# Side-chain recognition between a minibinder and a Rhodococcus HIT domain

The target was a HIT domain-containing protein from Rhodococcus.

Target sequence: MTGEIELPGDFLHASDRVVAFHLPEQSIDGLVLRGHSMVSPIRHTPNFGTLTDVEAAEVGQTVTAVSRTLTRLGAEYVYVAAIGHSHRHLHVHVIPRWPGVDASVEWFGVRDEPGPHRVDRLGAESFAAEMKGLMPA

Starting binder sequence: SEEEEFKALQEAAKGMTQEELEKALDDLYDDYMRRKRAGEVKNSKEKRRFARKWYLIFMQMLKNAGEY

The two are predicted to dock like this:
């Protein structure tokens, strides 16, 4: 296993059209918010306006499935965002807000909030396996 | 080996511009879909190899954009 961009565990979802996966640990501190996931079409396309209808349906279903999985695992809220305009391939962040995060921490800040929910590679692999077990087949 | 192939792809991707990475995603997708239409994608292992190559290219794009 080499480099910080190695996939933690298995894909949460993988089809010919859409993938979902738990993000790997960040290089800056070797940690990642447990449950921070990505959903993306496989075909290179820049935004939601350029998805085919079939892709859009599967992206929506996959984001929903990841959000339900995170809620079942105890997230108090699940943020969904596609905001990376400088990255020209559409990707959707799915970000859990775990209990105990200070109310003043804004949604994107939960990713970086120090505490027990920022985990190393083994923690990310373990949590991805928990998520995978709850994802639809 | 398969792991050596993925390591080589990851290293090659580090040297690519965003435009080159976008083309690599397009090429990977086009090649995969062409093979699938021809009946050449025979099992789940081949599908997973494709997805892992996609993942490596995509994550390099994300890192270069400063999102990761």
């Amino acid at each position: 296993m080499t480099g910080e961009i190695e996939l933690p565990g298995d894909f949460l979802h993988a089809s010919d059209r859409v993938v979902a996966f738990h993000l790997p640990e960040q290089s800056i501190d070797g940690l990642v918010l447990r449950g921070h996931s990505m959903v993306s079409p496989i075909r290179h396309t820049p935004n939601f306006g350029t998805l085919t209808d079939v892709e859009a349906a599967e992206v929506g279903q996959t984001v929903t499935a990841v959000s339900r999985t995170l809620t079942r695992l105890g997230a108090e809220y699940v943020y969904v965002a596609a905001i990376g305009h400088s990255h020209r391939h559409l990707h959707v962040h799915v970000i859990p807000r775990w209990p105990g995060v200070d109310a003043s921490v804004e949604w994107f800040g939960v990713r970086d909030e120090p505490g027990p929910h920022r985990v190393d590679r083994l923690g990310a692999e373990s949590f991805a396996a928990e998520m995978k077990g709850l994802m639809p087949a | 080996s398969e792991e050596e192939e993925f390591k080589a792809l990851q290293e090659a991707a580090k040297g690519m511009t965003q435009e080159e990475l976008e083309k690599a995603l397009d090429d990977l997708y086009d090649d995969y879909m062409r093979r699938k239409r021809a009946g050449e994608v025979k099992n789940s292992k081949e599908k997973r190899r494709f997805a892992r190559k996609w993942y490596l290219i995509f994550m390099q794009m994300l890192k270069n954009a400063g999102e990761y």

All structures and binding effects described here were predicted by computer, not measured.

## Around the target's His44, Phe11 and Asp16

Trial 1 made the mutation E22Q in the binder's helix 2, where Glu22 lay against the target's His44 and Arg88. The variant scored about level with the starting design, which remained the running best. Gln22 hydrogen-bonded to His44 but left Arg88, so the negative charge appeared dispensable when a polar group took its place.

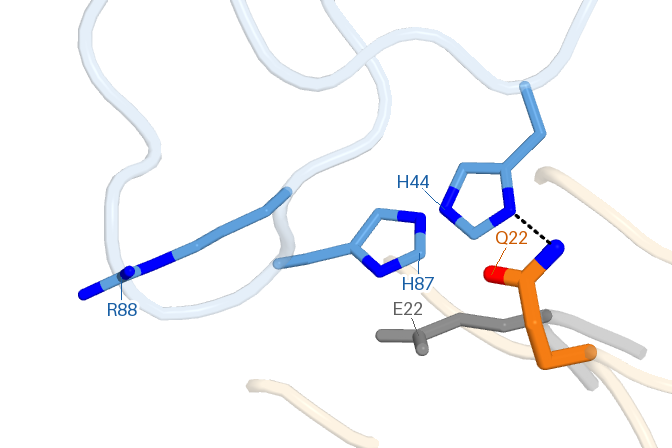
E22Q is shown near His44, His87 and Arg88, with the old side chain in gray, the new one in orange and the target's residues in blue. Each close-up shows one of several predicted models, with close polar atoms joined by dashes; the discussion ignores those that don't recur across predictions.

Trial 2 combined Y29R+Y55R+A65I. The binder's Tyr29 had touched the target's Ile42 and Arg43, and Ala65 had touched His87. Tyr55, in helix 3, had covered the target's Ile5, Glu6, Leu7, Phe11 and Phe21 and hydrogen-bonded to the Ile5 backbone. The combination was far inferior by the score and was discarded. Arg29 and Ile65 kept their predecessors' partners, whereas Arg55 retained only Leu7, Phe11 and Phe21. Placing a charge against these nonpolar residues was a plausible cost, although the mutations were not tested separately.

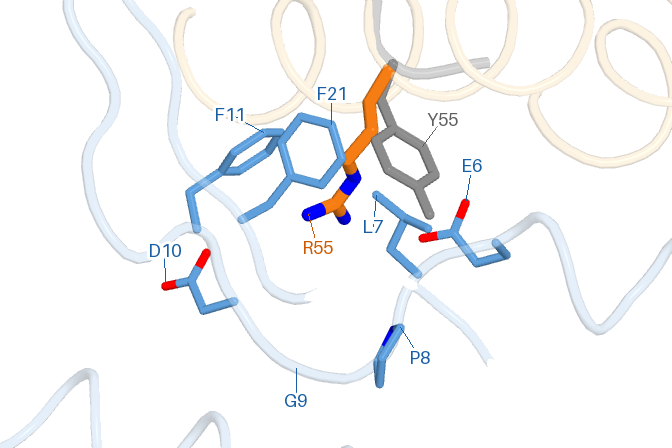
Y55R is shown with the target's Leu7, Phe11, Phe21 and neighboring residues.

In trial 3, K36R replaced a helix 2 lysine that formed a salt bridge with the target's Asp16. The score was essentially unchanged, and lysine stayed. Arg36 made the same bridge, suggesting that either cation could serve.

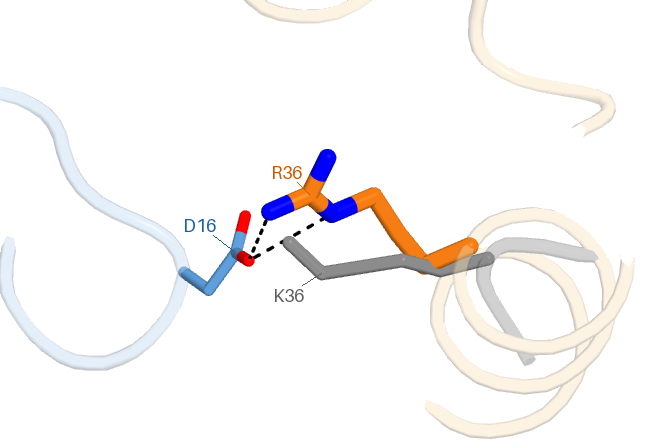
K36R is shown beside the target's Asp16.

Trial 4 introduced L25V, shortening a helix 2 residue that reached the target's His89. This was predicted to destabilize the complex and was not kept. Val25 touched His44 instead, while the binder's Asp26 lost its contact there. Valine's shorter reach and the lower helix propensity of a β-branched residue may both have contributed.

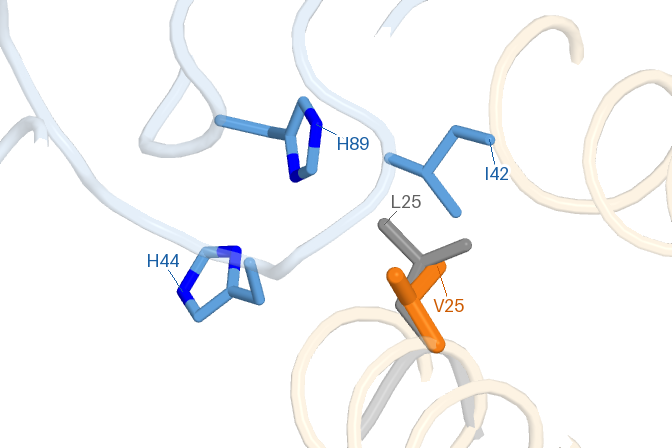
L25V is shown with the target's Ile42, His44 and His89.

## Along the binder's helix 3

Trial 5 tested L62M, at a leucine resting against the target's His87 and His91. The variant scored above the starting design and became the running best. Met62 kept His87 and exchanged His91 for Met38, while the binder's Leu25 gained contact with His44. An unbranched, flexible side chain probably fitted more easily beside the target's histidine rings.

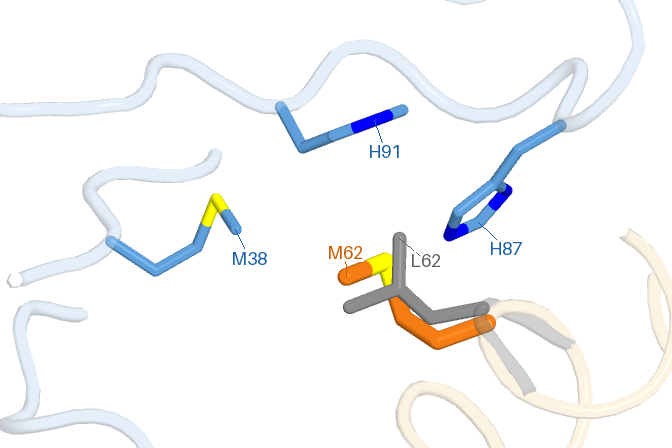
L62M is shown with the target's Met38, His87 and His91.

In trial 6, A51H enlarged an alanine whose only target partner was Phe11. The mutation was predicted to stabilize the complex, and it joined Met62 in the running best. His51 touched the target's Phe11, Ala14, Ser15 and Val19 and hydrogen-bonded to the Ser15 backbone. The imidazole seems to have filled space that alanine left empty while also supplying a polar partner for the target's main chain.

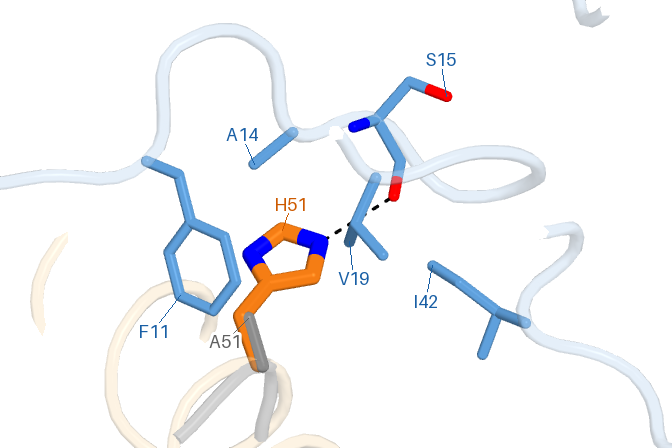
A51H is shown with the target's Phe11, Ala14, Ser15, Val19 and Ile42.

Trial 7 made A65V near the end of helix 3, where alanine now met the target's Ser86 and His87. The score did not distinguish the two, so alanine was retained. Val65 found no new partners. The binder's Met62 lost Met38 without an evident penalty, which cautioned against crediting that contact alone for trial 5.

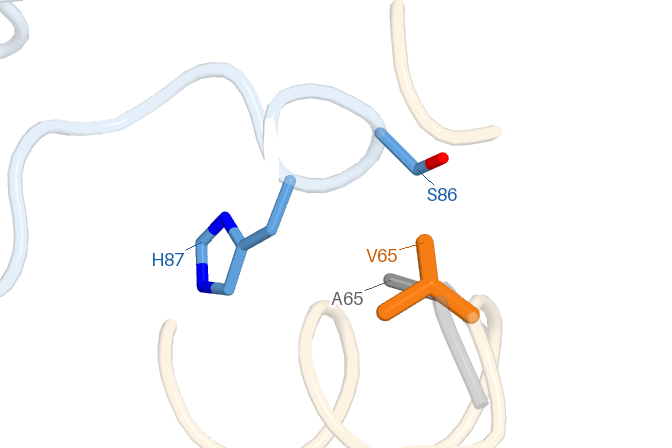
A65V is shown beside the target's Ser86 and His87.

Trial 8 joined D26Q+Y29L+H51Y. The binder's Asp26 had only grazed the target's His44, Tyr29 had lain across Ile42 and Arg43, and His51 had occupied the site by Phe11 and Ser15. The variant scored below the running best and was set aside. Gln26 met His44 more fully, Leu29 kept both partners, and Tyr51 preserved the Ser15 backbone bond while reaching Ile42. Nearby, the binder's Leu25 lost His44 and Lys47 lost Ser15. The larger ring may have disturbed its surroundings, but the contacts did not identify a responsible mutation.

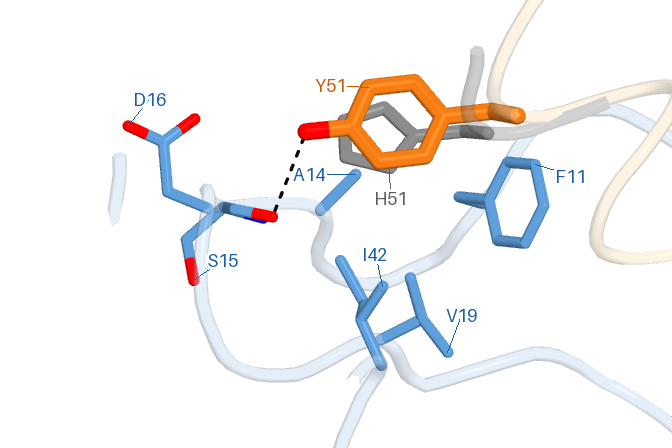
H51Y is shown with the target's Phe11, Ala14, Ser15, Asp16, Val19 and Ile42.

## The binder's termini and the rim of the interface

Trial 9 comprised L25M+K63F+Y68T. The binder's Leu25 had touched the target's His44 and His89, and Lys63 had touched Ile5. The terminal Tyr68 had stretched along the target's loop from Leu23 to Gln26, hydrogen-bonding to the Pro24 backbone. Together the mutations scored about the same as the running best, and none was carried forward. Met25 held both histidines, Phe63 moved to the target's Met1, and Thr68 merely brushed Gln26 and Ser27. Unless opposing effects cancelled, the tyrosine's broad contact counted for little.

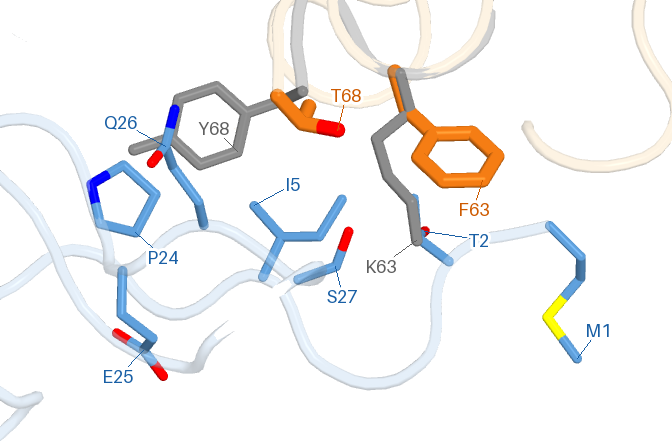
Y68T and K63F are shown with the target's Met1, Thr2, Ile5 and Pro24 to Ser27.

Trial 10 applied E3Q to a helix 1 glutamate that had no persistent target partner. No clear change in score followed, and glutamate stayed. Gln3 only skimmed the target's Met1, probably too peripheral a location for the charge to matter.

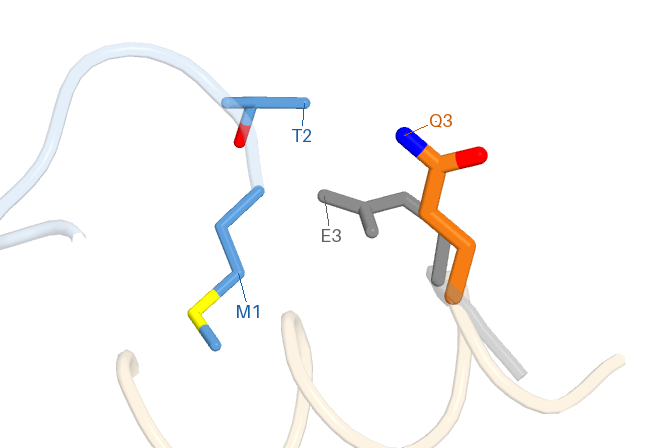
E3Q is shown near the target's Met1 and Thr2.

In trial 11, Q10A truncated a helix 1 glutamine that leaned on the target's Ile5. The variant was neither superior nor inferior by the score and was not adopted. Ala10 made no lasting contact, implying that the glutamine contributed little in this design.

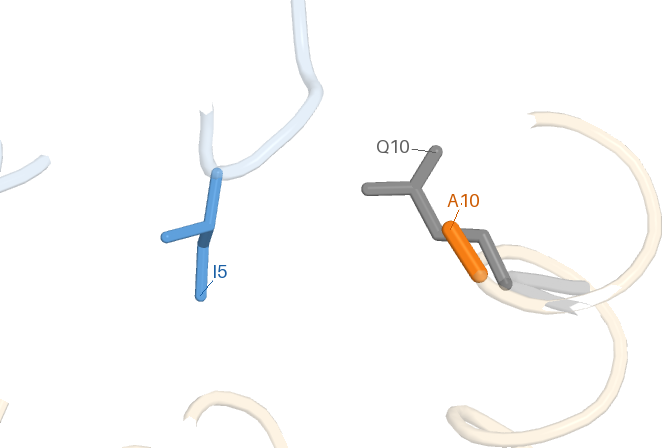
Q10A is shown beside the target's Ile5.

Trial 12 changed the binder's last residue alone with Y68L, removing the ring that followed the target's Leu23 to Gln26. It scored on a par with the running best, which kept its tyrosine. Leu68 touched only Pro24 and lacked the backbone hydrogen bond. Chain ends are often mobile, which may explain why so much modelled contact could be lost so cheaply.

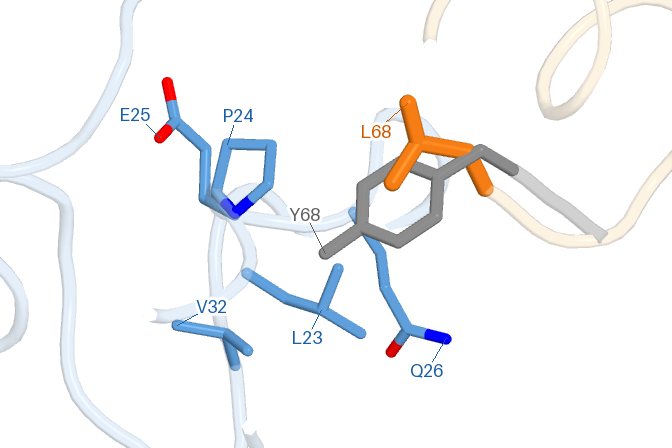
Y68L is shown with the target's Leu23 to Gln26 and Val32.

Trial 13 brought together E22G+L25R+F50D. The binder's Glu22 had touched the target's His44 and formed a salt bridge with Arg88, Leu25 had spanned His44 and His89, and Phe50 had rested on Ile42. The set was predicted to destabilize the complex and was dropped. Gly22 and Asp50 had no regular partners, and Arg25 hydrogen-bonded to His44 but left His89. The binder's Trp54 also shifted away from Phe21 and Ser40. Lost nonpolar contact and a helix-weakening glycine were both possible causes.

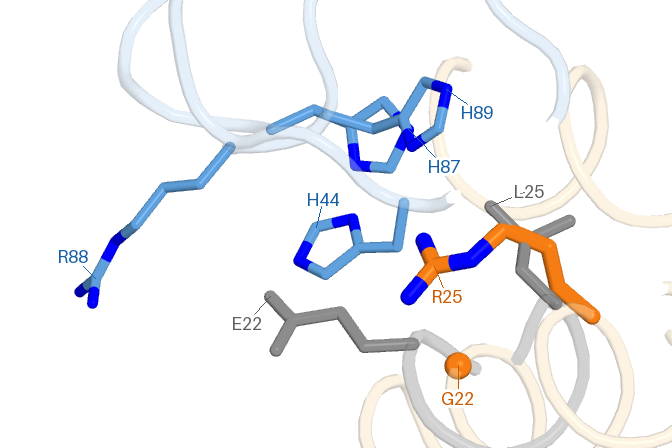
L25R and E22G are shown with the target's His44, His87, Arg88 and His89.

Trial 14 returned to the binder's Gln10, beside the target's Ile5, with Q10E. The score held roughly steady, leaving the running best unchanged. Glu10 made only glancing contact with Met1 and Ile5 and, like alanine, suggested a tolerant position.

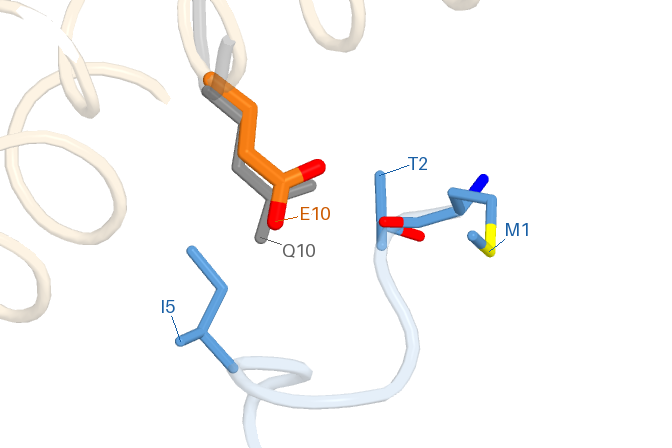
Q10E is shown near the target's Met1, Thr2 and Ile5.

## The target's N-terminal segment and histidine-rich flank

Trial 15 combined F6L+L25M+D26T. The binder's Phe6, in helix 1, had lacked a consistent target contact, Leu25 had met His44 and His89, and Asp26 had brushed His44. This variant was superior by the score and became the running best, with all three mutations carried forward. Met25 and Thr26 largely reproduced the old contacts, but Leu6 reached the target's Ile5 and Leu7. The binder's Glu3 and Lys7 also met Ile5, and Gln10 hydrogen-bonded to the target's backbone at Glu6, while Tyr55 gave up its own bond there and Arg52 lost its salt bridge. Closer association of helix 1 with the target's N-terminal segment was a likely explanation, though no variant isolated F6L.

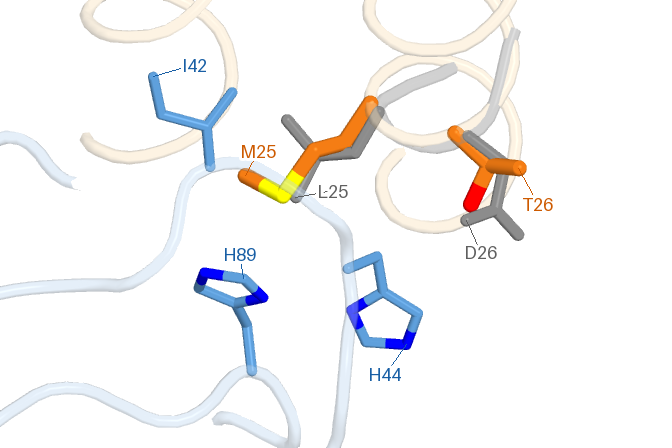
L25M and D26T are shown with the target's Ile42, His44 and His89.

Trial 16 tested E22F+F50I+A65P, at binder residues that touched the target's His44, Ile42 and His87, respectively. The result scored below the running best and was not retained. Phe22 lay against His44 and Arg88, but Ile50 and Pro65 both lost touch with the target, and the binder's Met61 lost His87. Proline may have distorted the end of helix 3, and losing the Ile42 contact could have added to the cost.

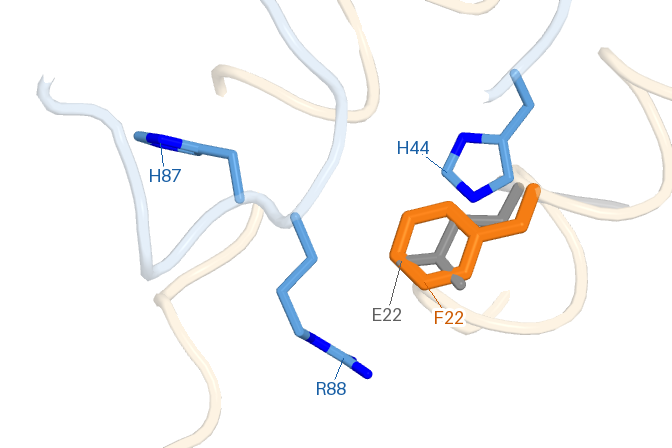
E22F is shown with the target's His44, His87 and Arg88.

In trial 17, E67Y replaced a glutamate in the binder's tail that hydrogen-bonded to the target's His91. The two designs were comparable by the score, and glutamate remained. Tyr67 settled against His87 instead, so ring contact may have offset the lost bond, or neither may have mattered much.

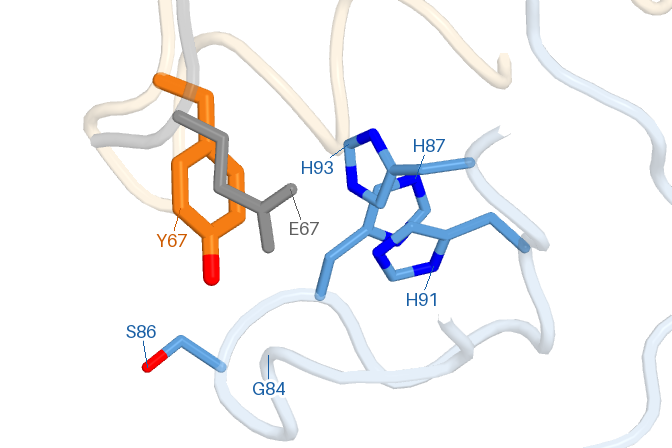
E67Y is shown with the target's Gly84, Ser86, His87, His91 and His93.

Trial 18 made Q10R+H51A+M62L, the latter two restoring starting residues. The binder's Gln10 had touched the target's Ile5 and hydrogen-bonded to the backbone of Glu4 and Glu6. His51 had contacted Phe11, Ala14 and Val19 and bonded to Ser15, and Met62 had met His87. The variant scored far below the running best and was discarded. Arg10 formed a salt bridge with Glu4, Ala51 kept only Phe11, and Leu62 moved to His91. The binder's Leu6 also lost Ile5 and Leu7. The reversals probably explained much of the decline, given trials 5 and 6, but the share due to Q10R was unknown.

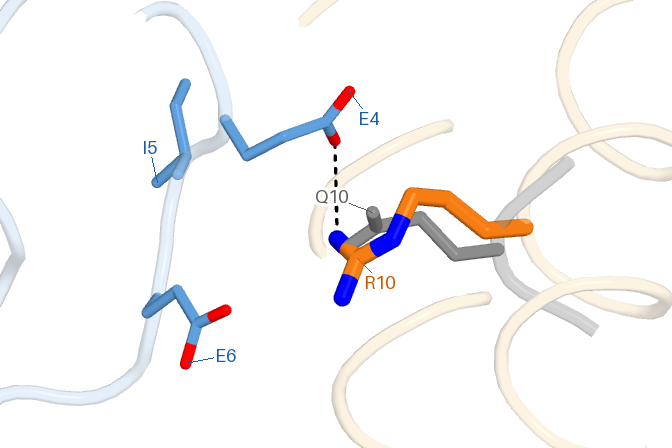
Q10R is shown with the target's Glu4, Ile5 and Glu6.

Trial 19 introduced K14E+K36P+K63H. The binder's Lys14 had no regular target partner, whereas Lys36 and Lys63 formed salt bridges with the target's Asp16 and Glu6, respectively. The combination was inferior by the score and was not kept. Glu14 and Pro36 made no lasting contacts, His63 just reached Met1, and the binder's Leu6 again lost Ile5 and Leu7. Removing cations near target carboxylates and putting proline into helix 2 were both plausible reasons.

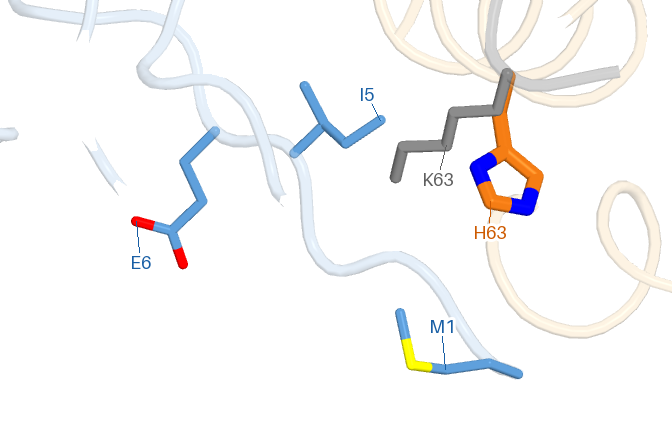
K63H is shown with the target's Met1, Ile5 and Glu6.

## What the target wants from a binder

The best design overall came from trial 15. It carried F6L+L25M+D26T+A51H+L62M and scored far above the starting design, with a confidently predicted interface.

Final binder sequence: SEEEELKALQEAAKGMTQEELEKAMTDLYDDYMRRKRAGEVKNSKEKRRFHRKWYLIFMQMMKNAGEY

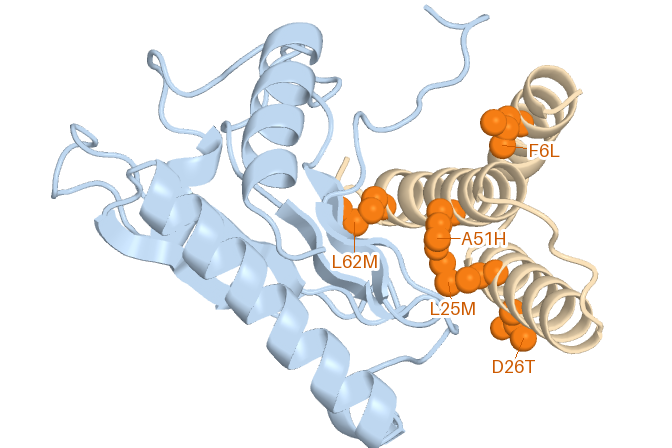
The whole final complex is shown with the target in pale blue, the binder in pale orange and the side chains that differ from the start as orange spheres.

The predictions favored an aromatic core on the binder's helix 3. Trp54 met the target's Val19, Phe21, Ser40 and Ile42; Tyr55 covered Leu7, Pro8, Phe11 and Phe21; and Phe58 joined Phe21 and Met38 to His87, His89 and His91. Trp54 and Phe58 were never mutated, so their importance was inferred from contacts alone.

The clearest preferences were at binder position 51, for a histidine that filled the site by the target's Phe11 and bonded to the Ser15 backbone, and at position 62, for a flexible methionine beside His87. The predictions also favored leucine or methionine at position 25, long enough to reach the target's His44 and His89, and lysine or arginine at position 36, opposite Asp16. Leu6, facing the target's Ile5 and Leu7, and Thr26 were supported only as part of a combination. Binder positions 3, 10, 67 and 68 tolerated the single mutations tried.

The predictions disfavored valine at binder position 25. With less certainty, because the mutations came in groups, they argued against charge at positions 50 and 55, replacing Tyr29 or Phe50, proline or glycine within the helices, and removing the cations that faced the target's acidic residues.